The target is a DUF4194 domain-containing protein from Bacteroidota.

Target sequence: MENANANYPFLNSEQATKYFADADIALKQGRHIQDFGTDIRLFSFIDEFYDKGLEDYYKQFFGMNLVSDKSDNGKFYYLDFPDDGKGKFGKENRSKELEDDKVIFAILFLNLYKERFFEQKEFTWQELEQIFKEGEHKELWQNILFSKVKQNYTPREEQEVKDKVRRILSDFEKLGWIVFKNQEEIQFEVLPSIERISKLYGDVIDNLESIEEYLNNEQLS

Starting binder sequence: MTKKERLMRMFDERGEESRDRRISQMYFLAYQAVENSPDDPDEDVDDIRQKIKALFEFFKKILRI

Co-folded model of the target and the binder:
Amino acid sequence: MENANANYPFLNSEQATKYFADADIALKQGRHIQDFGTDIRLFSFIDEFYDKGLEDYYKQFFGMNLVSDKSDNGKFYYLDFPDDGKGKFGKENRSKELEDDKVIFAILFLNLYKERFFEQKEFTWQELEQIFKEGEHKELWQNILFSKVKQNYTPREEQEVKDKVRRILSDFEKLGWIVFKNQEEIQFEVLPSIERISKLYGDVIDNLESIEEYLNNEQLS
Amino acid sequence: MTKKERLMRMFDERGEESRDRRISQMYFLAYQAVENSPDDPDEDVDDIRQKIKALFEFFKKILRI
């Protein structure tokens, strides 16, 4: 058998001794690692060794793709898991699929990220609340968040929704899609890695058109 | 069963039958978008259809790059 370090040169580096375990754990937990904040050193390690055995390591031993991806505003890395969970981390170990009720929030945050084309991508609870209550799709948001569309909600209902959204944002922070500036008050920045949502859902557009055509055809029949 | 209830049942069934989880999630969102909508007696899933179309146009606008 060939020398493993010859096939996986990153194993010979001092940086692997310091950063590989932490990078590996974060990637396997579904985190998108970019050149920002506390991830700077993990990013530098992954970026330097991507072509020096790291990509091949994940493919060869786990059946996973270490993806180098970028937005207009930066590069990021993540592990792409098989859709049916048949890699080494099958559905029992770790399939990092987005939960059904979180999909609409991921799409919202991608929209917010794109709307601030030349500005800081920082947002507040008050801005989210305005979208949920006064925005173009407010009935959808109120149905999802409050389980019922009403003109008025109690202070308790309002606080429960804020707590739910804070929890969703906390989960997205673990994925590297946002970072809190203030978790209690809900102040956060949306990170370039949110653009992965376009790759995850972009080709679904044709299926949306098929559903719309079905609805139209039943009218005509 | 009302026309709204039949439509919601169709979304639920097609979502469960879909092999592509992302398609299943789109049916879930369509279901959520209309669950609490009023039910109209005749051709009147019109409000429901418009809500679904508006939601999907919103998604298409955001997801296209």

All structures and outcomes here come from computer prediction, and none has been confirmed by experiment.

## Variant 1: L29F/K60Y

The binder's L29, in helix 2, rests on target I104, while K60, in helix 3, touches I205 and forms a salt bridge with E212. What does L29F/K60Y do?

Prediction: The variant underperforms the starting sequence in silico. F29 spreads over target D100, V103 and I104, and Y60 meets I205 and E209. The lost salt bridge may matter, though either replacement could be responsible.

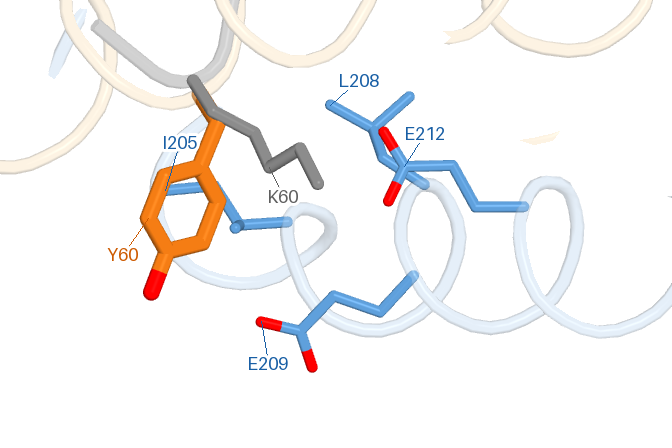
K60Y near target I205, L208, E209 and E212, with the old side chain gray, the new one orange and target residues blue. The close-ups each come from a single predicted structure, whose polar contacts are dashed; the discussion ignores those that don't recur across predictions.

## Variant 2: F59Y/I62M

In binder helix 3, F59 contacts target I104, I107 and L208, and I62 contacts I107, L110, N111 and K114. How does F59Y/I62M fare?

Prediction: Binding is predicted to be impaired. The pose shifts, Y59 loses target L208, and M62 loses L110 and K114. A hydroxyl may sit poorly among these hydrophobic residues, but the methionine could also be the cause.

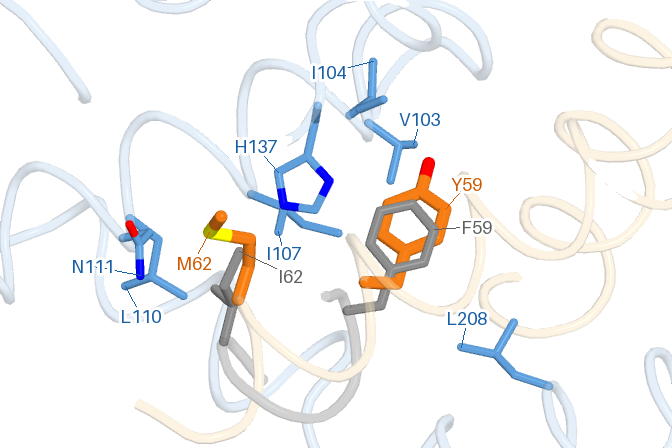
F59Y/I62M with target I104, I107, L110, N111 and L208.

## Variant 3: R22Y

R22, in binder helix 2, lies against target Y201 and V204, hydrogen-bonds to the L200 backbone and pairs with D203. What follows from R22Y?

Prediction: Predicted affinity is lower, and the model cannot place the binder reliably. Tyrosine has no positive charge to offer target D203, a plausible reason.

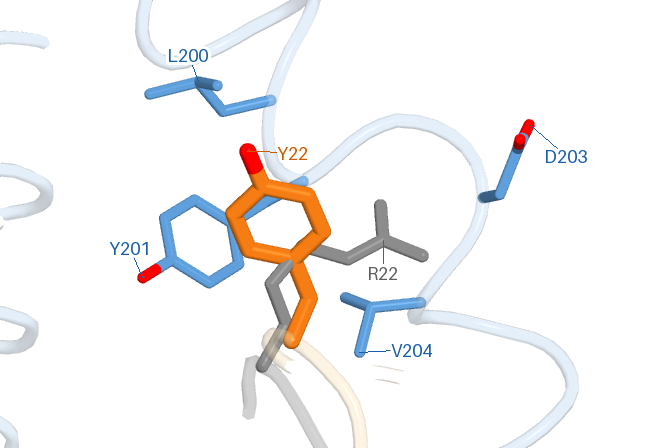
R22Y with target L200, Y201, D203 and V204.

## Variant 4: F58T/F59K

Binder F58 touches target H137, and its neighbor F59 sits against I104, I107 and L208. What is the effect of F58T/F59K?

Prediction: This variant is far less likely to bind, by the model, and its pose is uncertain. Losing both rings while putting a charge into a hydrophobic patch is probably costly.

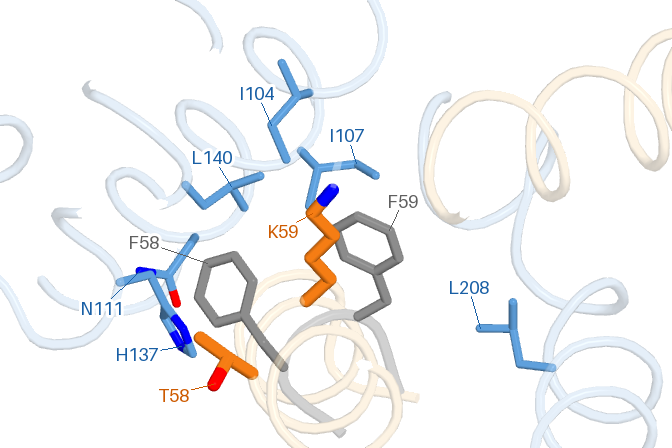
F58T/F59K laid onto the parent's pose, with target I104, I107, H137 and L208.

## Variant 5: Y27F/I62R

Y27, in binder helix 2, contacts target I211, while I62 lies against I107, L110 and N111. Where does Y27F/I62R lead?

Prediction: It is far inferior by the score, with no dependable pose. A long, charged arginine may not suit the surface at target I107 and L110, although Y27F may share the blame.

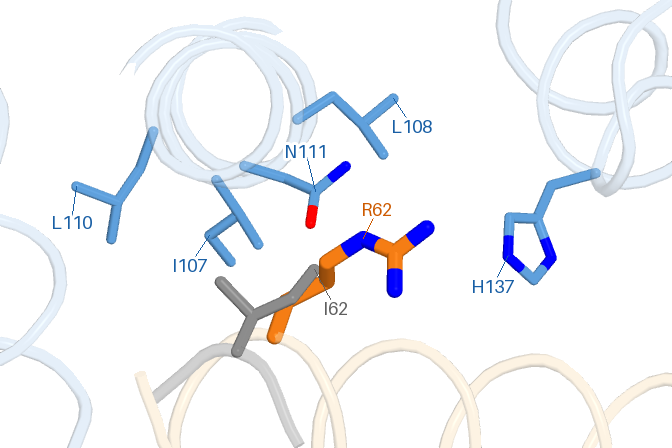
I62R with target I107, L110 and N111.

## Variant 6: F59V

The ring of binder F59 touches target I104, I107 and L208. What happens with F59V?

Prediction: The replacement is predicted to improve binding, and this variant becomes the parent sequence. V59 keeps target I107 and L208, while binder F58 now reaches I104. A smaller hydrophobic side chain may let its neighbor settle against the target.

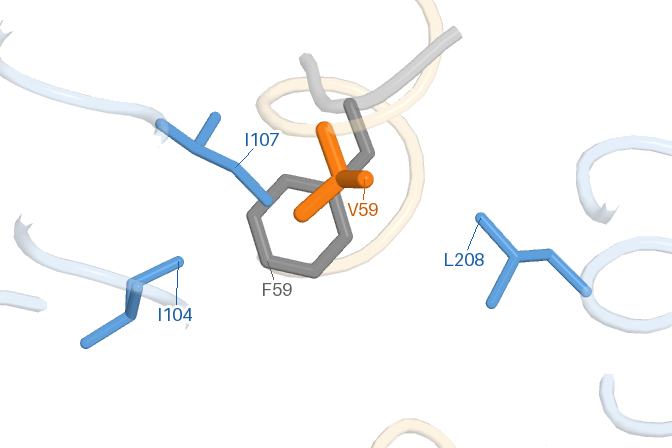
F59V with target I104, I107 and L208.

## Variant 7: R6F/F56W

R6, in binder helix 1, only grazes target S221, while F56, in helix 3, contacts L208, I211 and E212. How does R6F/F56W compare?

Prediction: It is inferior to the parent sequence by the score. F6 finds no lasting partner, and W56 loses target I211. The larger ring may fit less well, though its effect is not isolated.

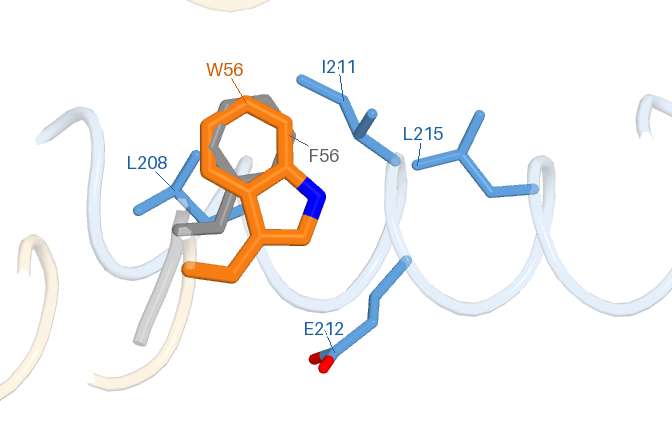
F56W with target L208, I211, E212 and L215.

## Variant 8: R22G/F56H

Binder R22 engages target L200, Y201, D203 and V204, and F56 covers L208, I211 and E212. What does R22G/F56H bring?

Prediction: Predicted affinity is much lower, and no trustworthy pose emerges. Glycine gives up the salt bridge and tends to destabilize helices, while histidine is more polar than phenylalanine. Both could contribute.

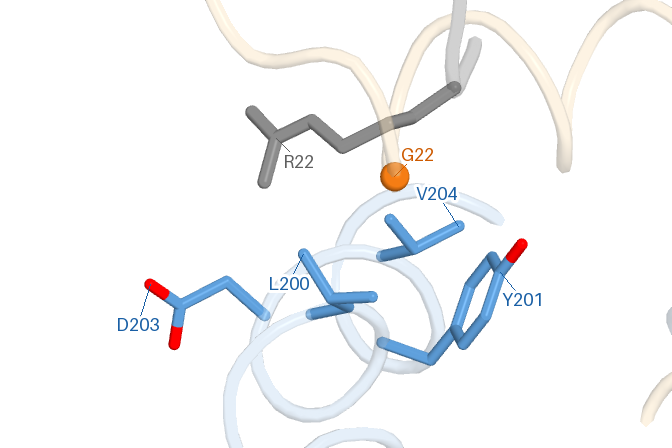
R22G with target L200, Y201, D203 and V204.

## Variant 9: Q25H

Q25, in binder helix 2, touches target V103 and hydrogen-bonds to D100, Y201 and the L98 backbone. What does Q25H do?

Prediction: The variant is less likely to bind, by the model. H25 keeps the bonds to target D100 and Y201 but loses L98, and binder R21 loses its salt bridge to E97. A rigid ring may match this polar site less well than a flexible amide.

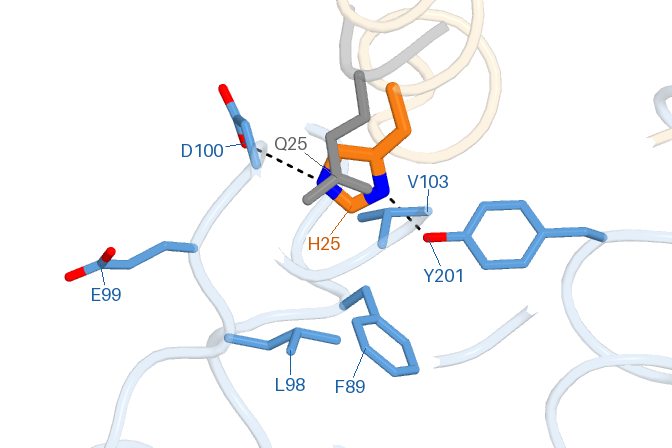
Q25H with target L98, D100, V103 and Y201.

## Variant 10: R22M/Q32R

In binder helix 2, R22 pairs with target D203 and bonds to the L200 backbone, while Q32 just brushes I144. How does R22M/Q32R fare?

Prediction: It underperforms by a wide margin in silico. M22 still touches target L200 and Y201 but makes neither polar interaction. R32 pairs with D101, yet also approaches the like-charged K164. Either replacement may hurt, although every variant lacking R22 has fallen behind.

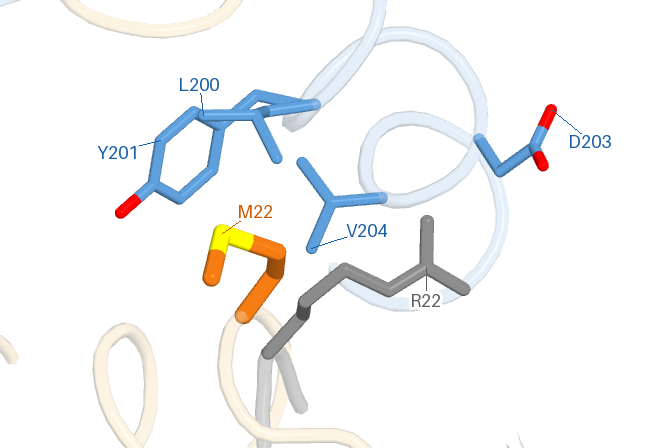
R22M with target L200, Y201, D203 and V204.

## Variant 11: R14F/Y27F

R14, in binder helix 1, lies on target Y214, and Y27 lies on I211. What follows from R14F/Y27F?

Prediction: The pair is predicted to impair binding. Both phenylalanines keep the same target partners, so the contacts do not explain the result.

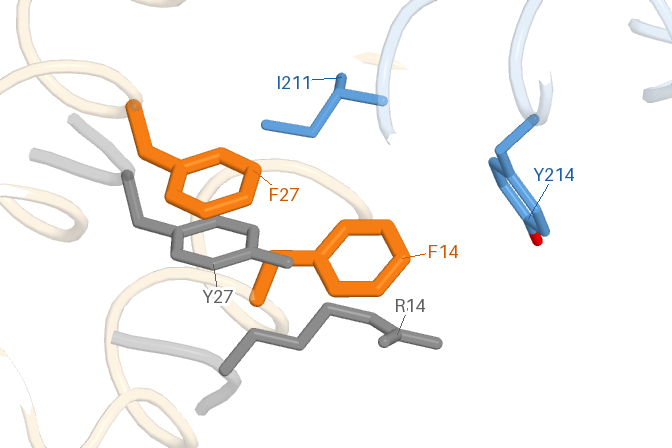
R14F/Y27F with target I211 and Y214.

## Variant 12: K53R/L55F

In binder helix 3, K53 hydrogen-bonds to target N216, and L55 contacts I104 and L140. What is the effect of K53R/L55F?

Prediction: Predicted affinity is far lower. Both new residues keep their partners, but binder F58 loses target I104 and F28 loses D101. The bulkier F55 may crowd its neighbors, though the contacts leave so large a drop unclear.

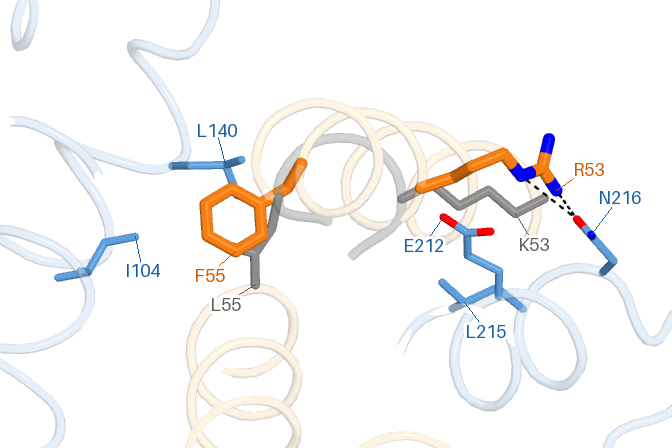
K53R/L55F with target I104, L140 and N216.

## Variant 13: R49K/K60L

R49, in binder helix 3, hydrogen-bonds to the backbone of target L215 and E218, while K60 touches I205 and L208 and pairs with E212. Where does R49K/K60L lead?

Prediction: The variant is much inferior by the score. K49 loses the bond to target E218, and L60 keeps the packing without the salt bridge. As in variant 1, the charge at position 60 may matter, but neither variant tests it alone.

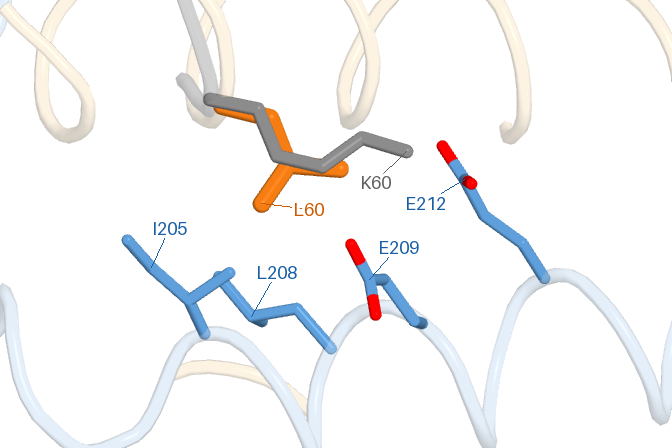
K60L with target I205, L208, E209 and E212.

## Variant 14: K3E/I62T

K3, in binder helix 1, touches target L220. I62 contacts I107, L110 and N111, and its backbone bonds to K114. What happens with K3E/I62T?

Prediction: It outperforms the parent sequence in silico and takes its place. E3 has no stable target contact, while T62 keeps isoleucine's partners and adds a hydrogen bond to N111. A short, branched side chain with a hydroxyl seems to suit this partly polar spot, though K3E may contribute.

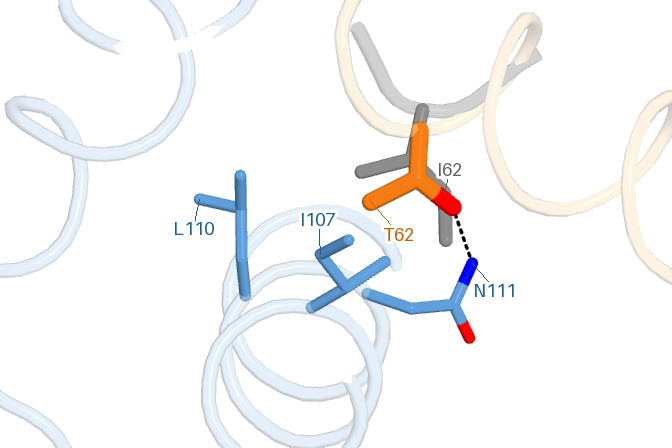
I62T with target I107, L110 and N111.

## Variant 15: E57Q

E57, in binder helix 3, sits near target E212, which is also negative. What does E57Q do?

Prediction: Predicted affinity is essentially unchanged, and the parent sequence stays. Q57 removes the like-charge pairing and only skims target E212, suggesting that the repulsion costs little.

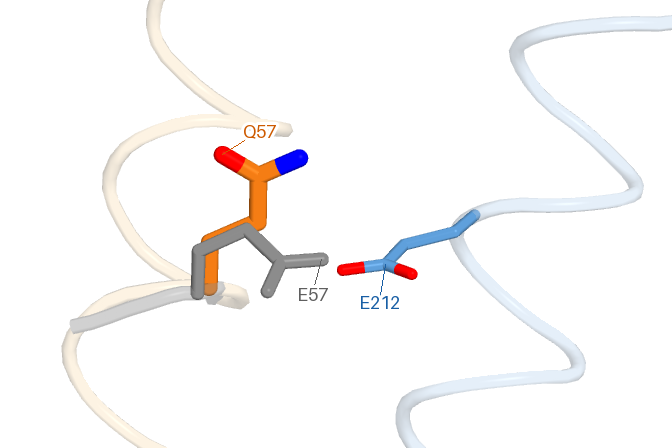
E57Q with target E212.

## Variant 16: A33I/K51L

A33, in binder helix 2, has no consistent target contact, and K51, in helix 3, only grazes target N143. How does A33I/K51L compare?

Prediction: The variant is more likely to bind, by the model, and becomes the parent sequence. I33 contacts target N143 and I144, with a backbone hydrogen bond to N143, while L51 covers E139, L140 and N143. Together they probably extend the hydrophobic packing onto a little-used surface.

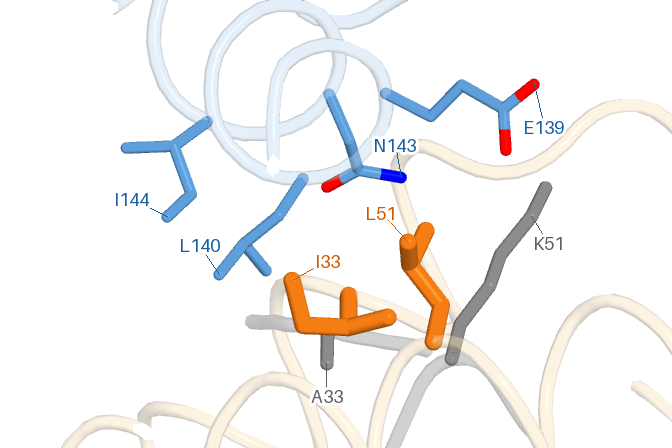
A33I/K51L with target E139, L140, N143 and I144.

## Variant 17: Q25M

Binder Q25 touches target V103 and hydrogen-bonds to D100 and Y201. What follows from Q25M?

Prediction: The replacement underperforms in silico and is not kept. M25 packs against those same target residues but loses the hydrogen bonds. Taken with Q25H, this suggests that the site favors both the polarity and the shape of glutamine.

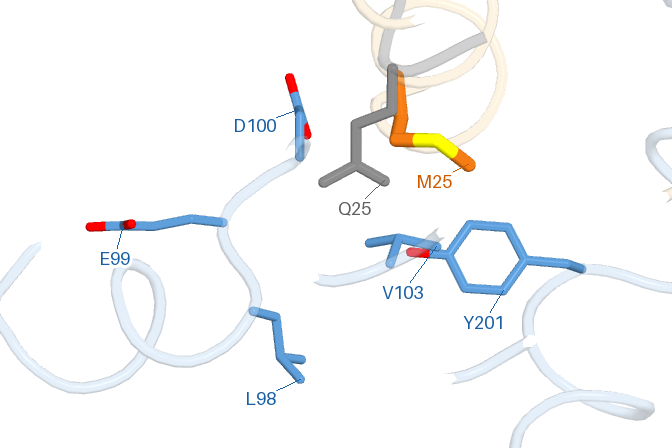
Q25M with target D100, V103 and Y201.

## What the target favors

The best design is variant 16, which carries K3E/A33I/K51L/F59V/I62T. It is far superior to the starting sequence by the score, and its interface is modelled with confidence.

Final binder sequence: MTEKERLMRMFDERGEESRDRRISQMYFLAYQIVENSPDDPDEDVDDIRQLIKALFEFVKKTLRI

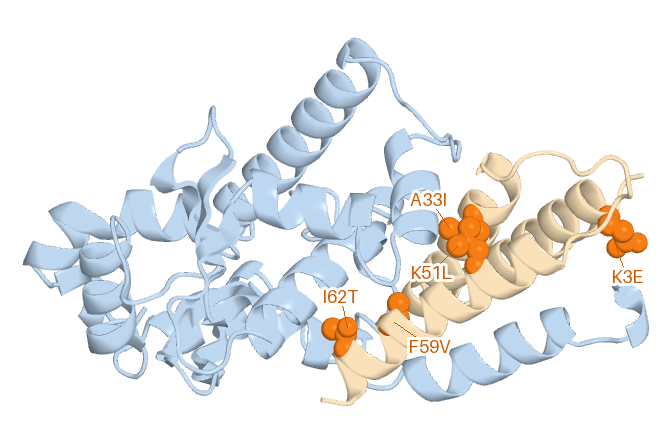
The final complex, with the target pale blue, the binder pale orange and side chains that differ from the start as orange spheres.

The predictions favor a hydrophobic face on binder helices 2 and 3. M26, Y27, L29, L55, F56, F58 and V59 cover target I104, I107, L108, L140, Y201, L208 and I211, while I33 and L51 extend the packing around N143. Fit appears to count for more than bulk: valine outperforms phenylalanine at position 59, and variants with larger rings at 29, 55 or 56 fall behind.

Around that face, the model favors well-matched polar groups on the binder: arginine at 22 for target D203 and the L200 backbone, glutamine at 25 for D100 and Y201, lysine at 60 for E212, and threonine at 62 for N111. The predictions argue against trading these interactions for packing alone, putting a charge at 59 or placing a long side chain at 62. Only the conclusions for positions 22 and 25 and for valine at 59 have support from single replacements, so the rest are more tentative.